# Side-chain swaps in a minibinder against a Ruminococcus DUF2442 protein

Our target is a DUF2442 domain-containing protein from Ruminococcus.

Target sequence: MTIKEQAYAIIDGFTETQLRGFIDLFSKYKPESHTPVYHVVAVVPHEDYTLTVTFRDGDKKLYDMRPLIDGERAFKPYAPLIDINLFMKAHVCGSVAWSDKIDIAPEELYENGIDITEKP

Starting minibinder, 76 residues: SSFEFRQTMSWLKHRGRKEAREELADEGVSDEEFERVFQAVIEVMGNFLRENPEALKDPELLLRVVVILMVEVFSN

Co-folded model of the target and the binder:
């Protein structure tokens, strides 16, 4: 089954009201003018499944991935990261990535990470 | 849960933007037009998921839906 066929199966599950909502939103949408852009410049993965993330503005965040990997907030796309050898391959590729299919939004790291920036 | 919804939407926005950009690379779509439509698609997906939270169980299928919707908007 192709990607399009799978997507149309989900879309076919939408009610007429939901589909009309799609059309209305497309025709009336105004883009947000103040979407923040966070630029990751460095990442250091740790063997306890945490990340130290440095942003272009100098902010530094500590982010705990373990709850998302296999904890109470486990999220299926991150499940492979339980393999510590994969987790430790974290690198900067636009944001923090572990592979071409596994990465995390820089907004998530910035907004929900713990601020560890050393301040003058 | 509200956490599951927020996490799914955050992931879906990040992955969806990257994959839709890749699929539309040859279509000559400006960054501004892309983001305008993308935010609308994401808002619609958010409304759908609030009304149909069982769909949160398959985030990769939701990602494919986002990418297909983006491609359909910019295709003939």
């Amino acid at each position: 089954m192709t990607i399009k066929e799978q997507a149309y199966a989900i879309i076919d599950g939408f009610t007429e009201t939901q589909l009309r909502g799609f059309i209305d939103l497309f025709s009336k949408y105004k883009p947000e003018s103040h979407t923040p852009v966070y630029h990751v410049v460095a990442v250091v993965p740790h063997e306890d499944y945490t990340l130290t993330v440095t942003f272009r503005d100098g902010d530094k965040k500590l982010y705990d991935m373990r709850p998302l990997i296999d904890g109470e907030r486990a999220f299926k796309p991150y499940a492979p990261l339980i393999d510590i050898n994969l987790f430790m391959k974290a690198h900067v590729c636009g944001s923090v990535a572990w592979s071409d299919k596994i990465d995390i939004a820089p907004e998530e790291l910035y907004e929900n990470g713990i601020d560890i920036t050393e301040k003058p | 849960s509200s956490f599951e919804f927020r996490q799914t939407m955050s992931w879906l926005k990040h992955r969806g933007r990257k994959e839709a950009r890749e699929e539309l690379a040859d279509e000559g779509v400006s960054d501004e037009e892309f983001e305008r439509v993308f935010q609308a698609v994401i808002e619609v997906m958010g409304n759908f998921l609030r009304e149909n939270p069982e769909a949160l169980k398959d985030p990769e299928l939701l990602l494919r839906v986002v990418v297909i919707l983006m491609v359909e908007v910019f295709s003939n």

Every structure and outcome here is a model's prediction, plausible but unchecked by measurement.

1. We begin with I68M, in the binder's fourth helix, and predicted binding is essentially unchanged from the starting design, our reference. Isoleucine rests against target I3 and K4, while methionine lies further along the same target helix, against A7 and Y8. One hydrophobic contact seems to substitute for another, and we keep the isoleucine.

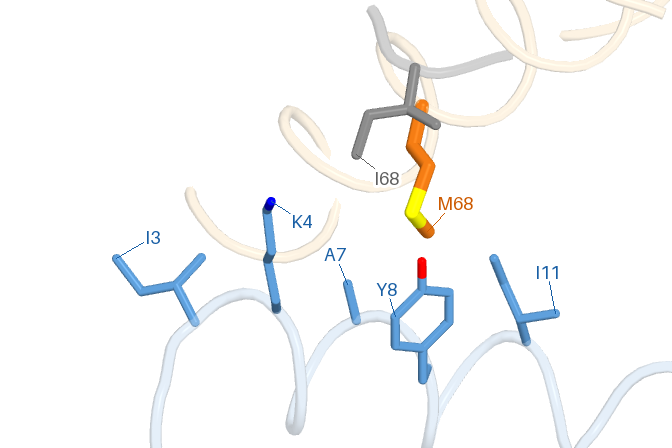
The binder swap I68M beside target I3, K4, A7 and Y8, with the old side chain in gray, the new one in orange and target residues in blue. Each close-up shows one of several predicted models, with close polar atoms joined by dashes; the text goes by what most predictions agree on, which may be fewer bonds.

2. Next comes K18Q, in the first helix, and computed binding goes down. The lysine forms a salt bridge with target D103, which a neutral glutamine cannot do. Losing that charge pair is the likely cause, although the model cannot place this mutant reliably. K18 stays.

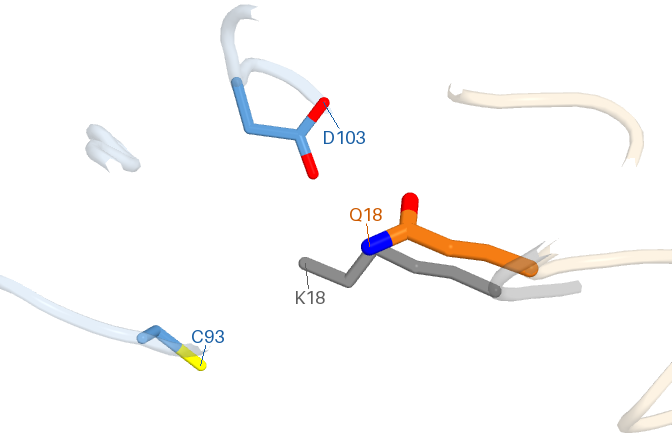
K18Q on the binder, shown with target C93 and D103.

3. N52L, in a binder loop, is predicted to be tolerated. Neither asparagine nor leucine keeps up a contact with the target, so the added hydrophobic surface presumably has nothing to act on. The reference remains the starting design.

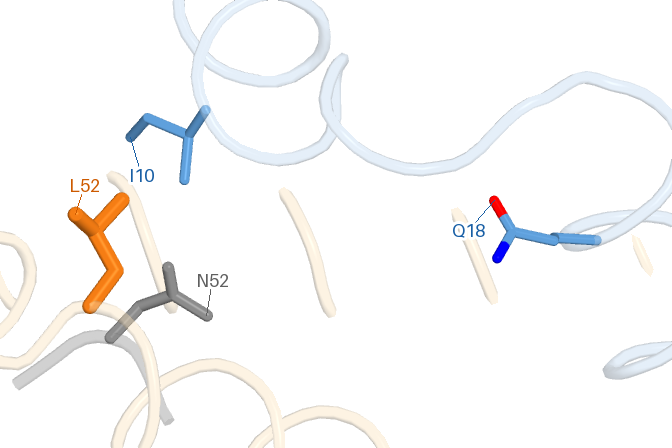
The N52L swap, with target I10 and Q18.

4. The mutant T8L+K18W+V65L, spanning the first and fourth helices, is less likely to bind, by the model. In the reference, T8 grazes target F75, K18 pairs with target D103, and V65 sits against target A7 and I10. The mutant's position is too uncertain to read new contacts from. Given K18Q, the missing lysine is a reasonable suspect, but we cannot separate the three swaps, and we keep none.

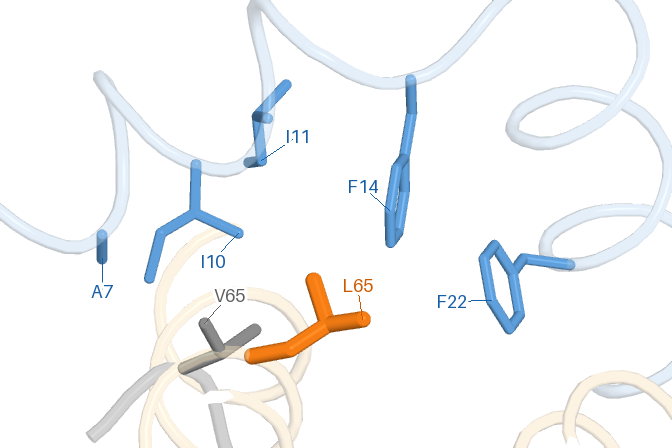
V65L, one of the three swaps, among target A7, I10, I11, F14 and F22.

5. With F3S, near the start of the first helix, predicted binding holds about level. Phenylalanine leans on target L68 and R73, whereas serine only brushes R73. The ring apparently contributes little, so a visible contact need not be an important one. The reference stands.

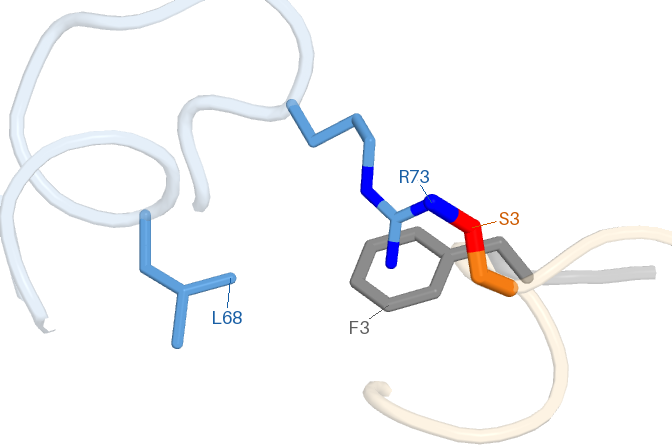
F3S alongside target L68 and R73.

6. At the same position, F3E is also predicted to be tolerated. Glutamate lies against target R73 and forms a salt bridge with it, while binder Q7 picks up the contact with target L68. Charged groups must shed some water to pair, which may be why the new bridge brings no clear gain. We stay with F3.

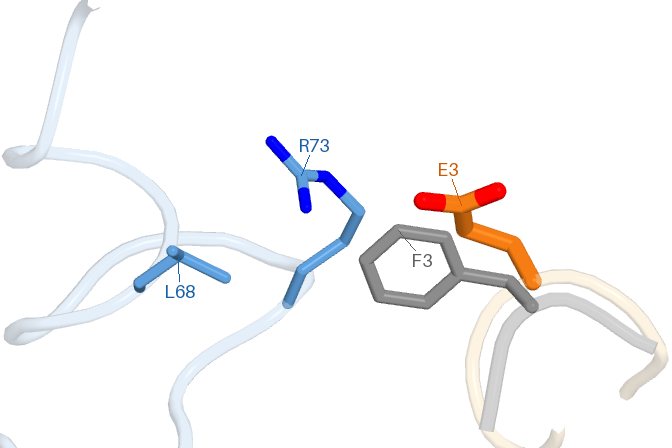
F3E alongside target L68 and R73.

7. Further along the first helix we have H14Y, and predicted binding is greatly improved. Histidine hydrogen-bonds to target D103 and touches I104 and A105. Tyrosine gives up that bond but lies along the whole target stretch from D103 to P106. This largely nonpolar patch seems to reward coverage by a bigger ring more than it rewards the hydrogen bond. This mutant becomes the reference.

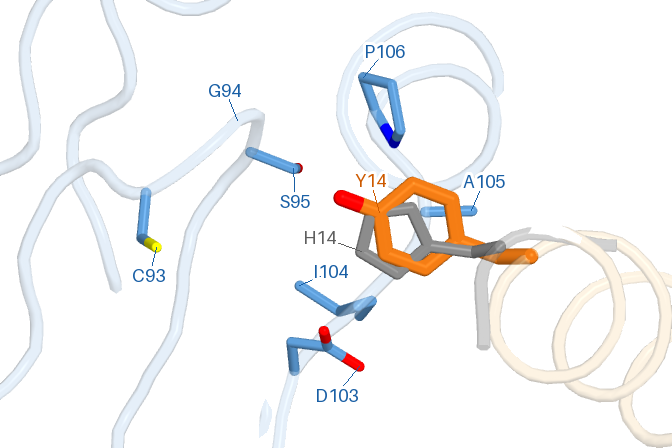
H14Y with target C93 to S95 and D103 to P106.

8. F48V, in the second helix, is predicted to be damaging. Phenylalanine reaches the hydrophobic target residues I10 and F14, while valine meets only the polar Q18. In the binder's fourth helix, L61, V65 and I68 also lose their respective contacts with target A7, I11 and Y8. The large ring may therefore help seat its neighbours too, and we retain it.

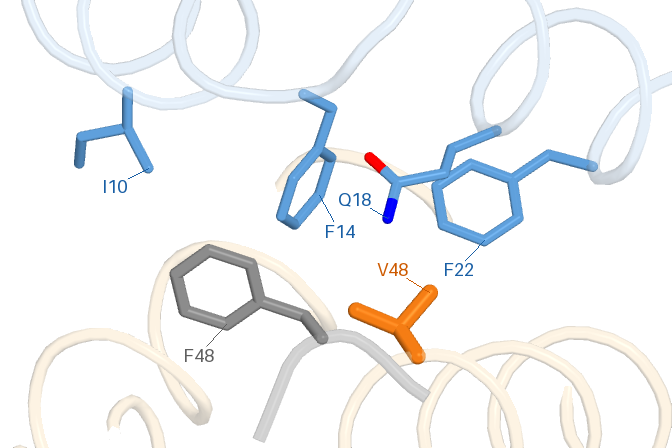
F48V amid target I10, F14, Q18 and F22.

9. Now take L69F, in the fourth helix: computed binding goes down. Leucine touches target I11, and phenylalanine adds target F14. However, binder I68 comes away from target Y8 and I11, and binder E72 loses its hydrogen bond to that same Y8. The extra bulk probably disturbs the fit of the surrounding helix, so L69 stays.

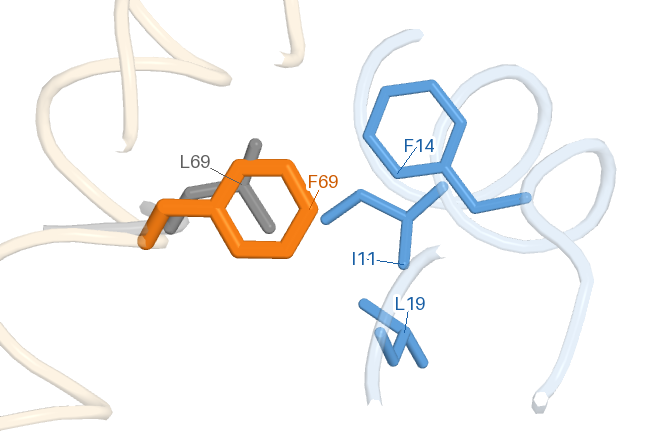
L69F next to target I11, F14 and L19.

10. Back in the first helix, Y14S sharply reduces predicted binding. The tyrosine covers target D103 to P106, and with serine the model finds no dependable arrangement of the complex. Serine also carries a hydroxyl, so that group without the ring appears insufficient. We keep the tyrosine.

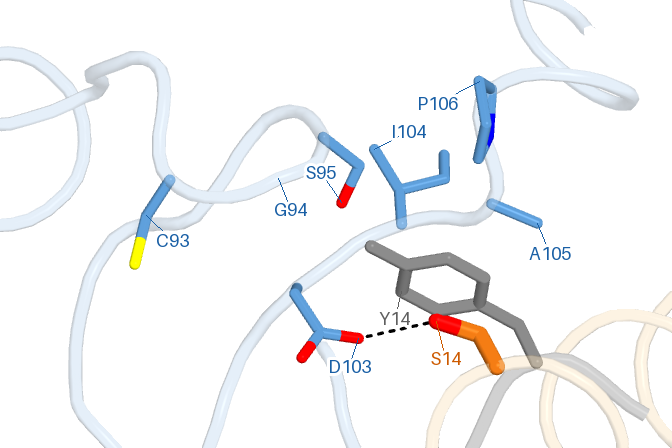
Y14S with target C93 to S95 and D103 to P106.

11. The Y14G mutant is likewise far less likely to bind, by the model, and its placement is again uncertain. Glycine has no side chain to lay across target D103 to P106, and it can also destabilize a helix. Since serine fares poorly too, the missing ring is the simplest shared explanation. The reference is unchanged.

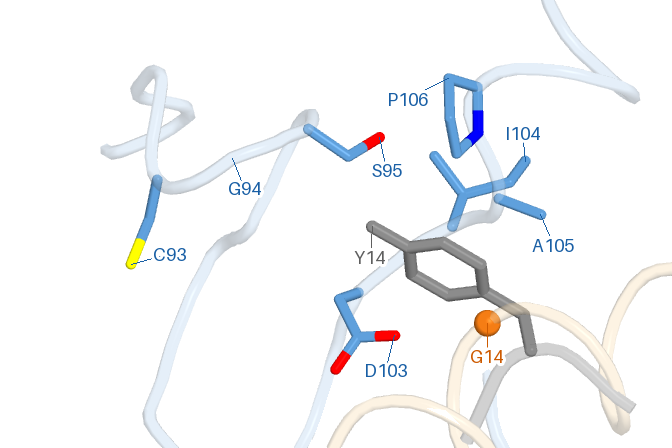
Y14G with target C93 to S95 and D103 to P106.

12. Q39D+V44F+A55R, across the second and third helices, is predicted to be advantageous. Position 39 trades a hydrogen bond to the backbone of target E32 for contact with target Y29. At 44, phenylalanine keeps valine's contacts with target F14 and F22 and adds Q18. At 55, arginine reaches target I10, where alanine has no lasting partner. Binder E43 also gains target Y29, while binder E72 loses its hydrogen bond to target Y8. A ring among the target's aromatics is an appealing explanation, but no mutant isolates it. All three swaps enter the new reference.

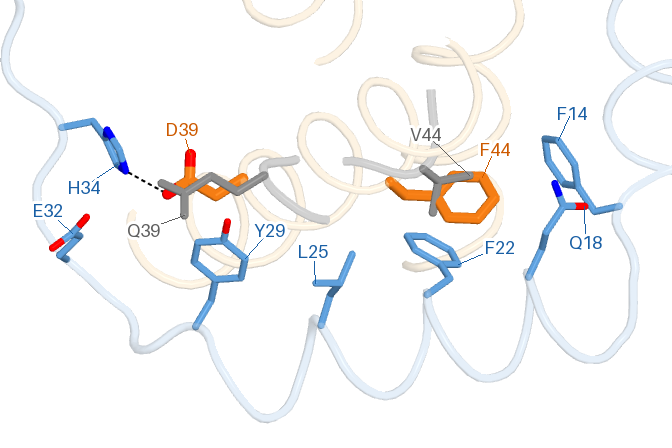
V44F and Q39D, with target residues including F14, Q18, F22, Y29 and E32.

13. For S10M+R15K+A40Y, in the first two helices, computed binding goes down steeply. S10 only skims target A105 and E108, whereas methionine settles against E107 and E108. Lysine at 15 preserves the salt bridge to target D103, but its hydrogen bond goes to the backbone of target K101 instead of D100. A40 fits against target L25, F26 and Y29, while tyrosine meets G21, F22 and L25 and hydrogen-bonds to the G21 backbone. Elsewhere, binder E43 loses target L25 and Y29, and binder K57 loses its backbone hydrogen bond to target K76. Crowding at 40 could be responsible, though the other swaps may contribute. None is carried forward.

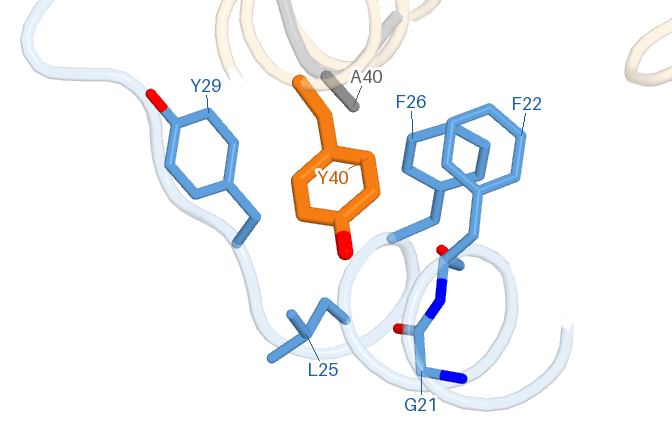
A40Y, one of the three swaps, with target G21, F22, L25, F26 and Y29.

14. Y14H restores the original residue in the current reference, and predicted binding is reduced. Histidine now touches only target A105, where tyrosine spans D103 to P106. The loss is milder than those seen earlier with serine and glycine, consistent with a smaller ring doing part of the job. Y14 stays.

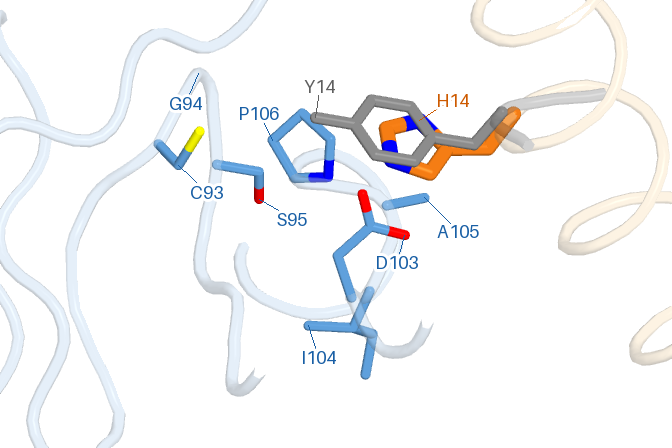
Y14H with target C93 to S95 and D103 to P106.

15. With R64Q, in the fourth helix, computed binding goes up. Arginine lies against target A7, and glutamine against target I3. On other helices, binder R17 gains target H34, and binder E32 meets the target's own E32, with a hydrogen bond between their backbones. Removing a positive charge near target K4 might help, but the local contacts do not really explain the gain. This mutant is now the reference.

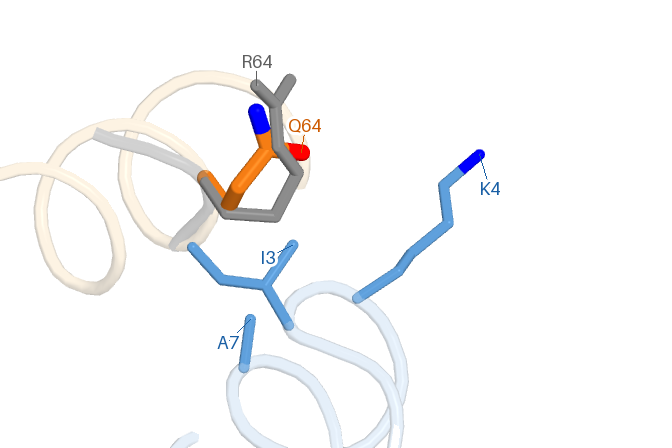
R64Q beside target I3, K4 and A7.

16. E32Y, in the binder's second helix, is predicted to be damaging. The glutamate nestles against target P31 and E32, shares the backbone hydrogen bond we just saw, and hydrogen-bonds to target S33. Tyrosine retains only P31. Binder R36 and E43 also lose contact with target K30 and K28, respectively. Binder A40 gains target Y29, and binder D39 is no longer near the like charge of target E32, but these changes seem not to repay the lost hold on the loop. We keep the glutamate.

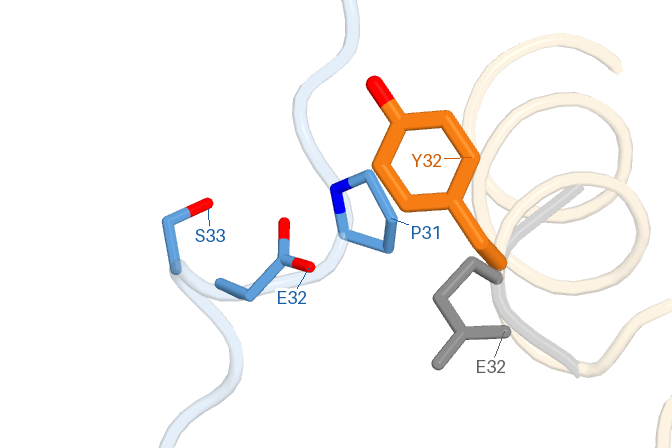
The binder swap E32Y with target P31, E32 and S33.

The best design overall is therefore mutant 15, which carries H14Y+Q39D+V44F+A55R+R64Q. By the model, it is far more likely to bind than the starting design, and its interface is predicted with confidence.

Final sequence: SSFEFRQTMSWLKYRGRKEAREELADEGVSDEEFERVFDAVIEFMGNFLRENPERLKDPELLLQVVVILMVEVFSN

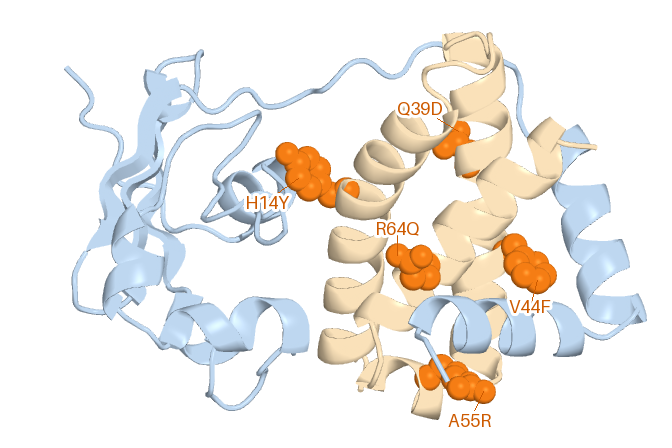
The whole final complex, with the target in pale blue, the binder in pale orange and the side chains that differ from the start as orange spheres.

So what does this target want? On the binder's first helix, the predictions favor a broad aromatic ring at 14, covering target D103 to P106, with tyrosine the best of those tried. They also favor a positive charge at 18, which joins binder R15 in pairing with target D103. Binder W11 and P59 meet the target patch around F75 and P77, though no swap tests them.

Against the hydrophobic face that includes target I10, I11, F14 and F22, the predictions favor side chains of matched size: phenylalanine over valine at binder position 48, but leucine over phenylalanine at 69. Binder D39, F44 and R55 are favored as a set. Glutamine is preferred to arginine at 64, and glutamate to tyrosine at 32, where it hydrogen-bonds to the target loop.

Binder positions 3, 52 and 68 accept the swaps tried without a clear predicted gain. The predictions argue against shrinking 14 or 48, neutralizing 18, or placing a ring at 32 or 69, and, more tentatively, against a bulky side chain at 40.